The target was a Bacillaceae protein annotated as a group-specific protein, or possibly one domain of it. Its site was a largely helical surface, with a short stretch of loop, where charged side chains lay among hydrophobic ones.

Target sequence: MTENRKVELIKKISEDIIRLSVKDKPGRAMSEHEKSIELLARAMCDFSVMYLSPQTDHDEILKGTLSKVKIAFNTIEQSKKHSIVIKRV

The starting design was a minibinder of 78 residues: SQVEKDAKEVLKMTDEELKKIIKDALKKNGLTNISDETIDLNVADLKAHFKYPNKATASYGLKDMLDLIAVRLKSAYG

This is the structural model for those sequences.
Amino acid sequence: MTENRKVELIKKISEDIIRLSVKDKPGRAMSEHEKSIELLARAMCDFSVMYLSPQTDHDEILKGTLSKVKIAFNTIEQSKKHSIVIKRV
Amino acid sequence: SQVEKDAKEVLKMTDEELKKIIKDALKKNGLTNISDETIDLNVADLKAHFKYPNKATASYGLKDMLDLIAVRLKSAYG
């Protein structure tokens, strides 16, 4: 299996993870873990696109990728803050 | 399709026009204190969505993407 074929498979698996995470249109309640998984899977797709299509605007794509990774981190961090507060009670 | 119409509309807009659209959607969701840096990154993500659509969400038009951005930012910063 060539490197390009491996990256194409990574992209397809990541797309399937997104479908499993969203299930319905935006606006449906997703758990914080489902939101973060979806965001990280989309970030993986972004890197796959940049690898497979070197002529895309990588700087523009990477800004979106950075946004998704930051949002995923903050979402997980907020979830842990609420869990820590509950334990203090 | 509505997605193709939205793509043409979004990709002809300036970054400032897109920023205003995102800010308005955030305001409707009670999000008024999101940094300009964060909004700028989401402008880039919105443009990338229509330039390089992800197959899993390629049917998402502008309204769908704005709803998604608002849900994401509410979870992260709300």
């Amino acid at each position: 299996m060539t490197e390009n074929r491996k990256v194409e498979l990574i992209k397809k698996i990541s797309e399937d993870i997104i479908r499993l995470s969203v299930k319905d249109k935006p606006g449906r309640a997703m758990s914080e873990h489902e939101k973060s998984i979806e965001l990280l899977a989309r970030a993986m797709c972004d890197f796959s696109v940049m690898y497979l299509s070197p002529q895309t605007d990588h700087d523009e794509i990477l800004k979106g990728t950075l946004s998704k990774v930051k949002i995923a981190f903050n979402t997980i961090e907020q979830s842990k803050k609420h869990s820590i507060v509950i334990k203090r009670v | 399709s509505q997605v193709e119409k939205d793509a043409k509309e979004v990709l002809k807009m300036t970054d400032e026009e897109l920023k205003k659209i995102i800010k308005d959607a955030l305001k409707k969701n009670g999000l008024t204190n999101i940094s300009d840096e964060t909004i700028d990154l989401n402008v880039a993500d919105l443009k990338a969505h229509f330039k390089y659509p992800n197959k899993a969400t390629a049917s998402y038009g502008l309204k769908d993407m704005l709803d998604l951005i608002a849900v994401r930012l509410k979870s992260a910063y709300g």

The structures and binding effects described here were predicted by computation, and none should be taken as an experimental result. Each mutant of the binder was compared with the baseline, the best design up to that point, and a mutation was carried forward only where stated.

The first mutant, Asp45Asn, altered a residue in the binder's third helix that lay against target Gly64 and formed a salt bridge with target Lys68. Predicted binding was weaker, and no reliable pose emerged. Asparagine has nearly the shape of aspartate but lacks its charge, so the attraction to Lys68 probably mattered.

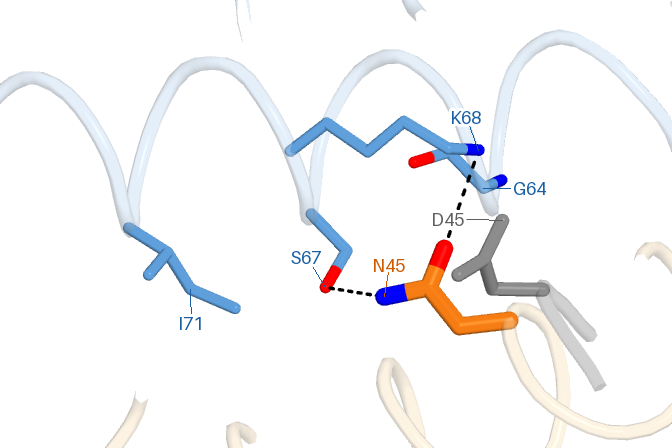
Asp45Asn near Gly64, Ser67, Lys68 and Ile71, with the old side chain in gray, the new one in orange and target residues in blue. Here and below, any dashes link polar atoms that lie close in one sampled model; some don't hold up in repeat predictions, and the text doesn't count them.

Farther along that helix, Lys51Arg replaced a lysine that rested on target Glu60 and formed a salt bridge with it. This mutation was expected to enhance affinity, and it entered the baseline. Arginine kept the salt bridge, and its broad guanidinium group may have engaged the carboxylate more favorably.

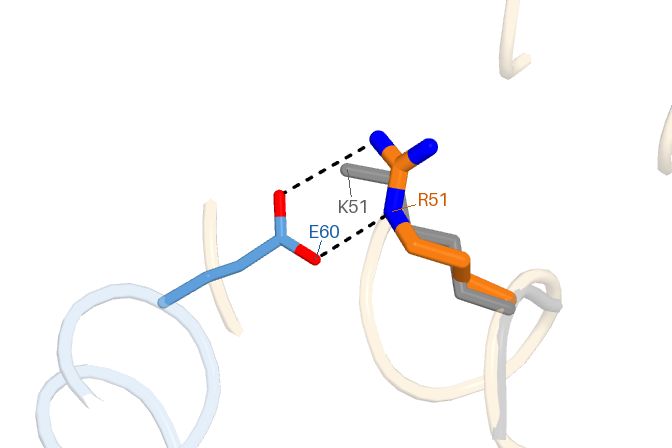
Lys51Arg with target Glu60.

Ala48Ser added a hydroxyl to a third-helix residue that only grazed target Glu60. The mutant ranked about level with the baseline and was not kept. Serine brushed target Glu60 and Ile61, while binder Ala76 lost contact with target Asn74. The small polar group seemed to be tolerated without adding anything.

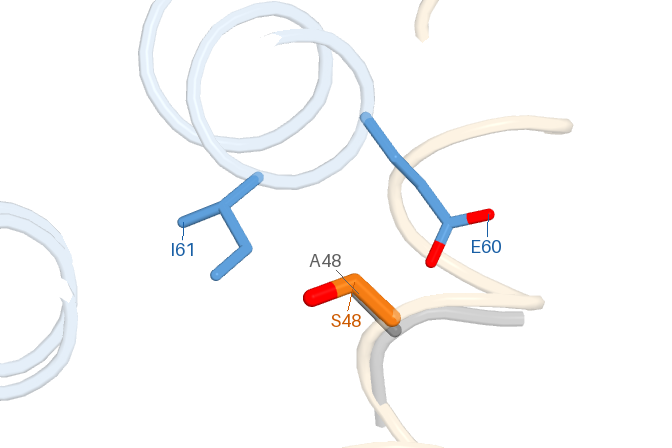
Ala48Ser with target Glu60 and Ile61.

Glu17Gln removed a charge from the second helix, at a position with no persistent target contact. Predicted binding was essentially unchanged, and glutamate stayed. Glutamine also made no lasting contact, and a new one between binder Val71 and target Gly27 brought no evident benefit.

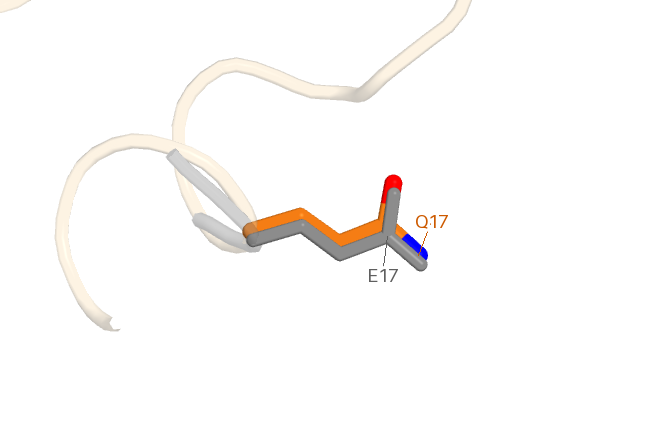
Glu17Gln, with no target residue near enough to draw.

In the loop after the third helix, Asn54Glu changed a residue that lightly touched target Glu15, Ile18, Arg42 and Cys45. The mutant was expected to be a stronger binder and became the baseline. Glu54 made a backbone hydrogen bond with target Lys11, and binder Ala48 settled against target Glu60 and Ile61. Meanwhile, binder Ala56 lost its packing on target Glu15 and Ile18, binder Thr57 lost its packing on target Arg42, and binder Asp45 came near the like-charged target Asp46. The gain may have reflected this broader resettling more than any single bond.

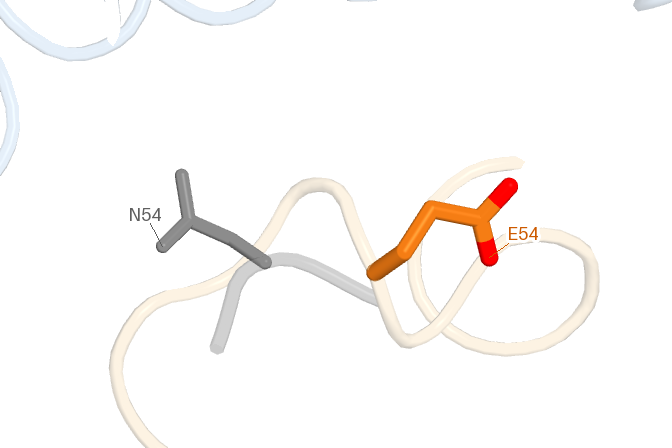
Asn54Glu, with the old binder laid onto the new pose and no target residue near enough to draw.

Ala76Gly removed the methyl group by which this fourth-helix residue met target Ile71. The mutant ranked far lower and could not be placed on the target with confidence. Glycine offers no side chain for packing and tends to loosen helices, and either effect could have contributed.

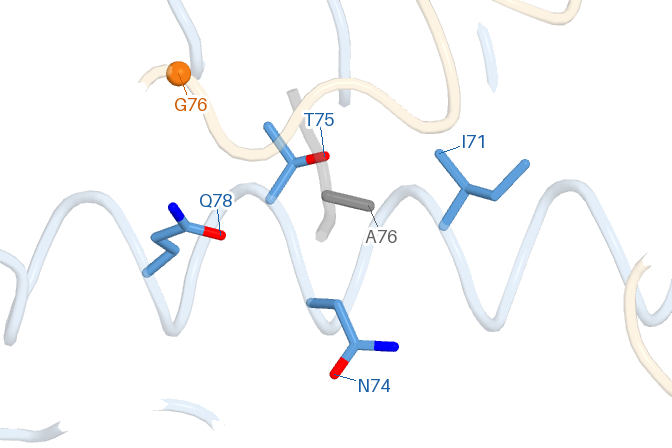
Ala76Gly laid onto the earlier design's pose, with target Ile71, Asn74, Thr75 and Gln78.

Leu41Ala shortened a third-helix side chain that lay across target Lys63, Leu66 and Ser67. The change was expected to hurt binding. Alanine only skimmed target Lys63, Gly64 and Ser67, and packing was also lost between binder Ala48 and target Ile61 and between binder Arg72 and target Ile71. New contacts, including a salt bridge from Arg72 to target Glu38, apparently could not make up for the leucine's nonpolar surface.

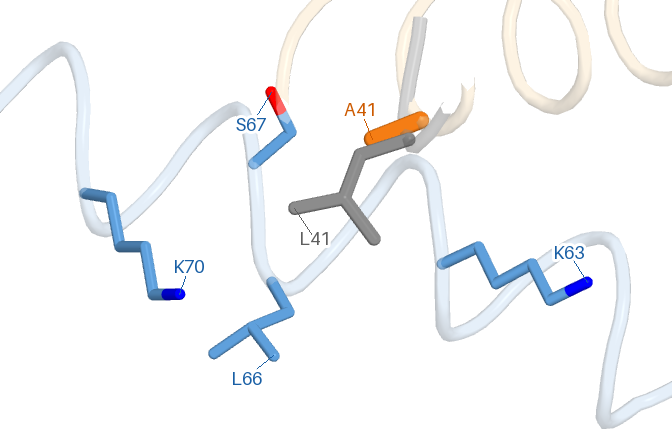
Leu41Ala with target Lys63, Leu66, Ser67 and Lys70.

Ala48Phe put an aromatic ring where alanine now packed against target Glu60 and Ile61. Predicted binding was much weaker, with no dependable pose. The ring was probably too bulky for the space between the binder's helix and the target.

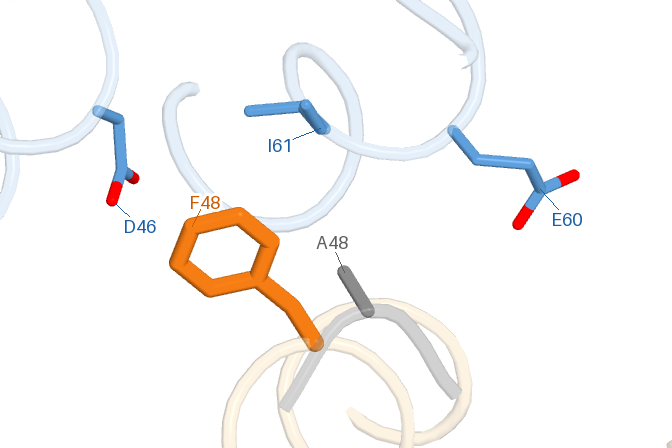
Ala48Phe with target Asp46, Glu60 and Ile61.

Lys8Glu reversed a charge in the first helix, where the lysine had no regular contact with the target. This mutant ranked higher and was adopted as the baseline. Glutamate made no steady contact either, so the contacts did not explain the gain. An effect on overall charge or on the binder's own helix was possible.

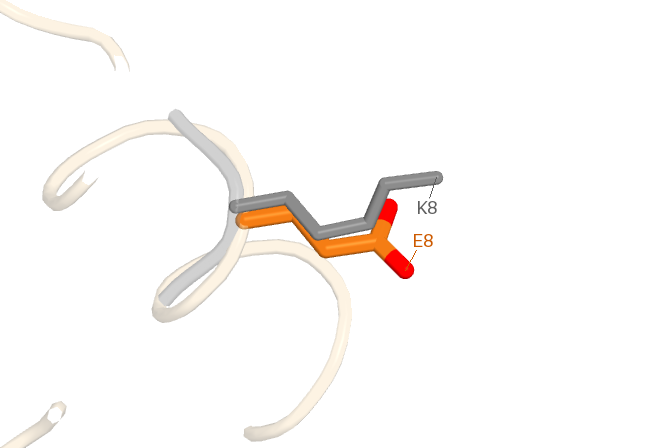
Lys8Glu, with no target residue near enough to draw.

Arg72Gln changed a fourth-helix residue that packed on target Leu39 and Ile71 while lying near the like-charged target Arg42. The mutation was expected to reduce affinity. Glutamine retained both packing partners and removed the apparent repulsion, but binder Lys55 lost contact with target Ile61. Arginine's length or charge may have been worth more than the repulsion cost, perhaps because target Glu38, its salt-bridge partner in the starting design, was nearby.

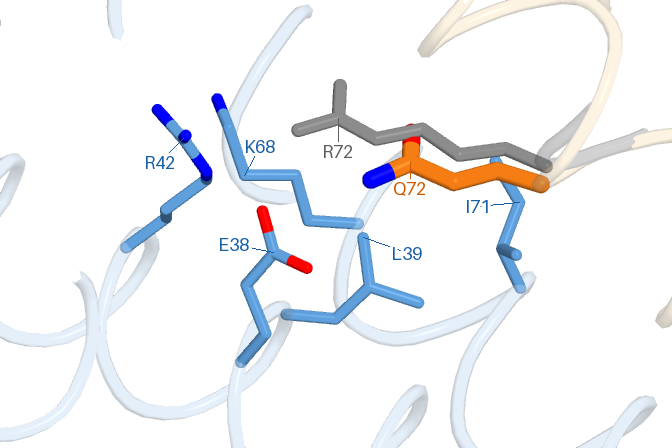
Arg72Gln with target Glu38, Leu39, Arg42, Lys68 and Ile71.

Ala48Lys introduced a long, positive side chain in place of the methyl resting on target Glu60 and Ile61. The mutant was expected to be a much weaker binder. The pose shifted, and lysine found no stable partner. Binder Tyr52 lost its hydrogen bond to the backbone of target Asp57, and binder Lys55 lost both its salt bridge with target Asp46 and its packing on target Val49. Crowding seemed to outweigh any attraction to the nearby acids.

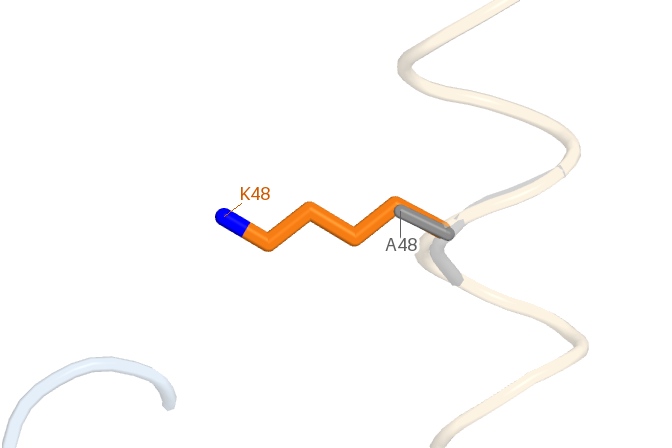
Ala48Lys, with the old binder laid onto the new pose and no target residue near enough to draw.

Ala48Ser was then tried on the current baseline, in which the alanine sat more closely against target Glu60 and Ile61 than before. Predicted binding again stayed about the same, and alanine was retained. Serine preserved both contacts, suggesting that small size mattered more here than polarity.

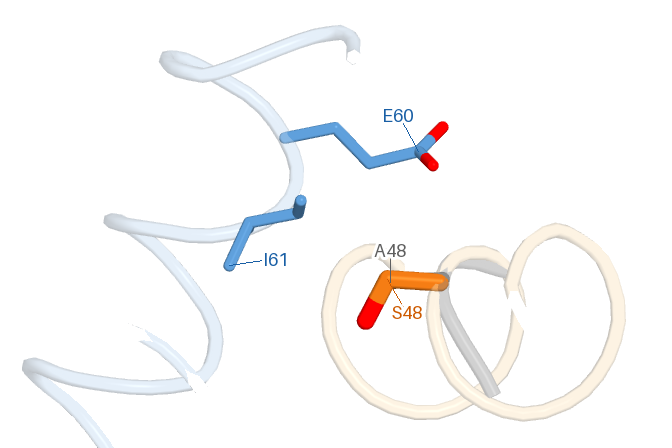
Ala48Ser on the later baseline, with target Glu60 and Ile61.

Arg72Ile placed a purely hydrophobic residue where arginine lay on target Leu39 and Ile71, close to target Arg42. It ranked far below the baseline, and its pose was uncertain. Although those packing partners were nonpolar, a short side chain branched near the backbone probably could not reach across them as arginine did, or even as glutamine had.

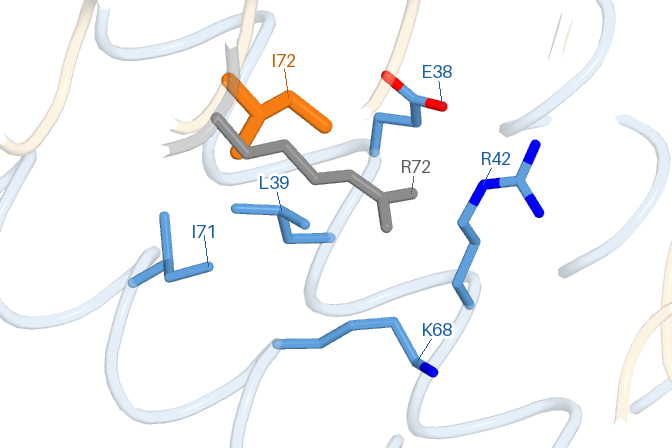
Arg72Ile with target Glu38, Leu39, Arg42, Lys68 and Ile71.

Ala76Thr enlarged the small residue that met target Ile71. This was expected to hurt binding severely, and no convincing pose was found. Together with the glycine result, it suggested a close fit for a methyl group. Both replacements also favor helices less than alanine does.

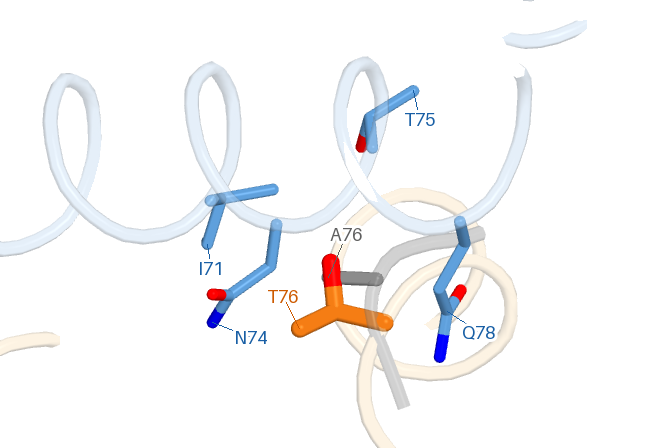
Ala76Thr with target Ile71, Asn74, Thr75 and Gln78.

Ala48Arg substituted arginine for the alanine packed on target Glu60 and Ile61. Predicted binding was weaker, though the drop was smaller than with lysine or phenylalanine. Arginine reached target Asp46 and formed a salt bridge, at the price of approaching the positive target Lys68. Binder Glu54 gained a salt bridge with target Arg42, but binder Tyr52 and Lys55 lost the same contacts as in the lysine mutant. The new ion pairs may have partly offset the cost of bulk.

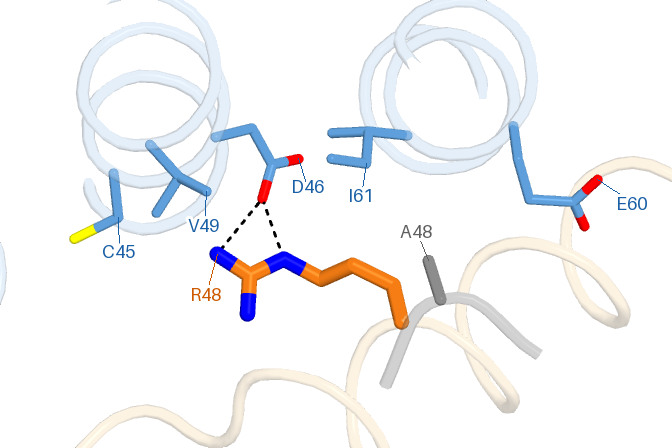
Ala48Arg with target Cys45, Asp46, Val49, Glu60 and Ile61.

Lys47Glu reversed the charge of a third-helix residue that had formed a salt bridge with target Glu60 in the starting design but now made only glancing contact. The mutation was expected to reduce affinity sharply, and it left no trustworthy pose. Repulsion from Glu60 was a likely cause, since charges act beyond the range of direct contact.

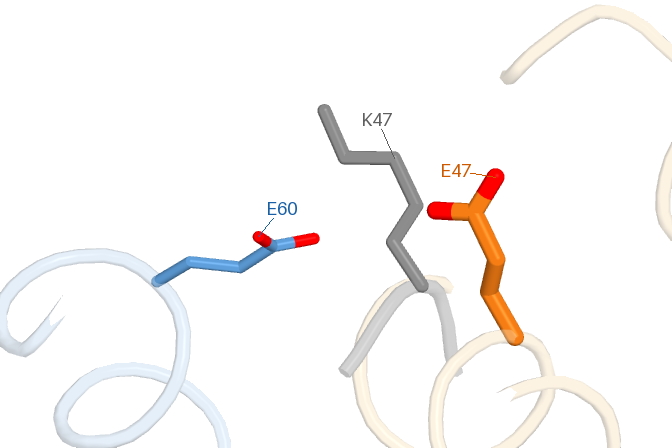
Lys47Glu with target Glu60.

Leu73Ile exchanged a fourth-helix leucine, which packed against target Ile71, for its isomer. Predicted binding was far weaker, and the complex could not be modelled with confidence. Moving the branch closer to the backbone may have spoiled the fit or strained the helix, even with size and hydrophobicity preserved.

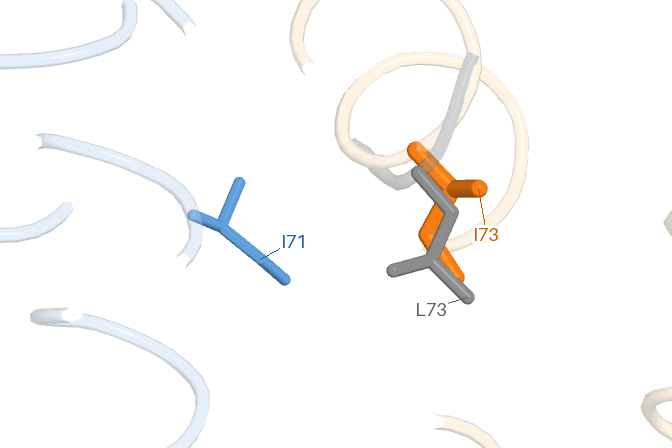
Leu73Ile with target Ile71.

The best design overall carried Lys8Glu + Lys51Arg + Asn54Glu. It ranked far higher than the starting design, and its interface was predicted with confidence.

Final sequence: SQVEKDAEEVLKMTDEELKKIIKDALKKNGLTNISDETIDLNVADLKAHFRYPEKATASYGLKDMLDLIAVRLKSAYG

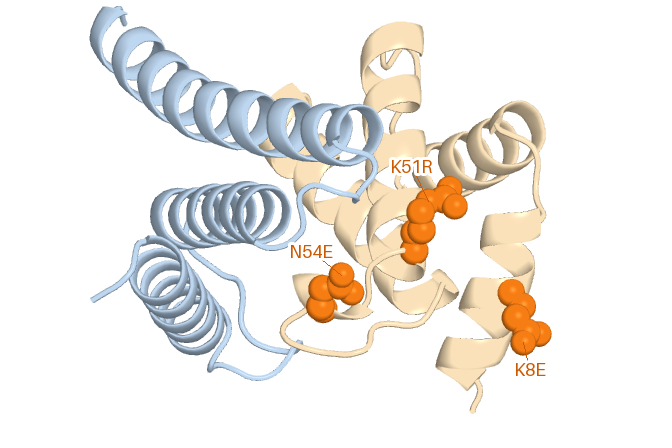
The final complex, with the target in pale blue, the binder in pale orange and the side chains that differ from the start as orange spheres.

For this target, the predictions favored close packing supported by complementary charges. On the binder's third helix, they favored a substantial nonpolar side chain, leucine, at position 41, an acid at 45 facing target Lys68, and alanine or serine at 48 against target Glu60 and Ile61. Near target Glu60, arginine was preferred at 51 and lysine over glutamate at 47. On the fourth helix, Arg72, Leu73 and Ala76 gathered around target Ile71, and every replacement tried there ranked lower.

Glutamate was favored at loop position 54 and, for unclear reasons, at position 8. Binder Asn42, Tyr52, Lys55, Ser75 and Tyr77 also made hydrogen bonds or salt bridges in the final model, but were never varied. The predictions argued against trimming Leu41, neutralizing Asp45, placing an acid at 47, adding bulk at 48, shortening Arg72, putting glycine at 76, or introducing a branch next to the backbone at 72, 73 or 76.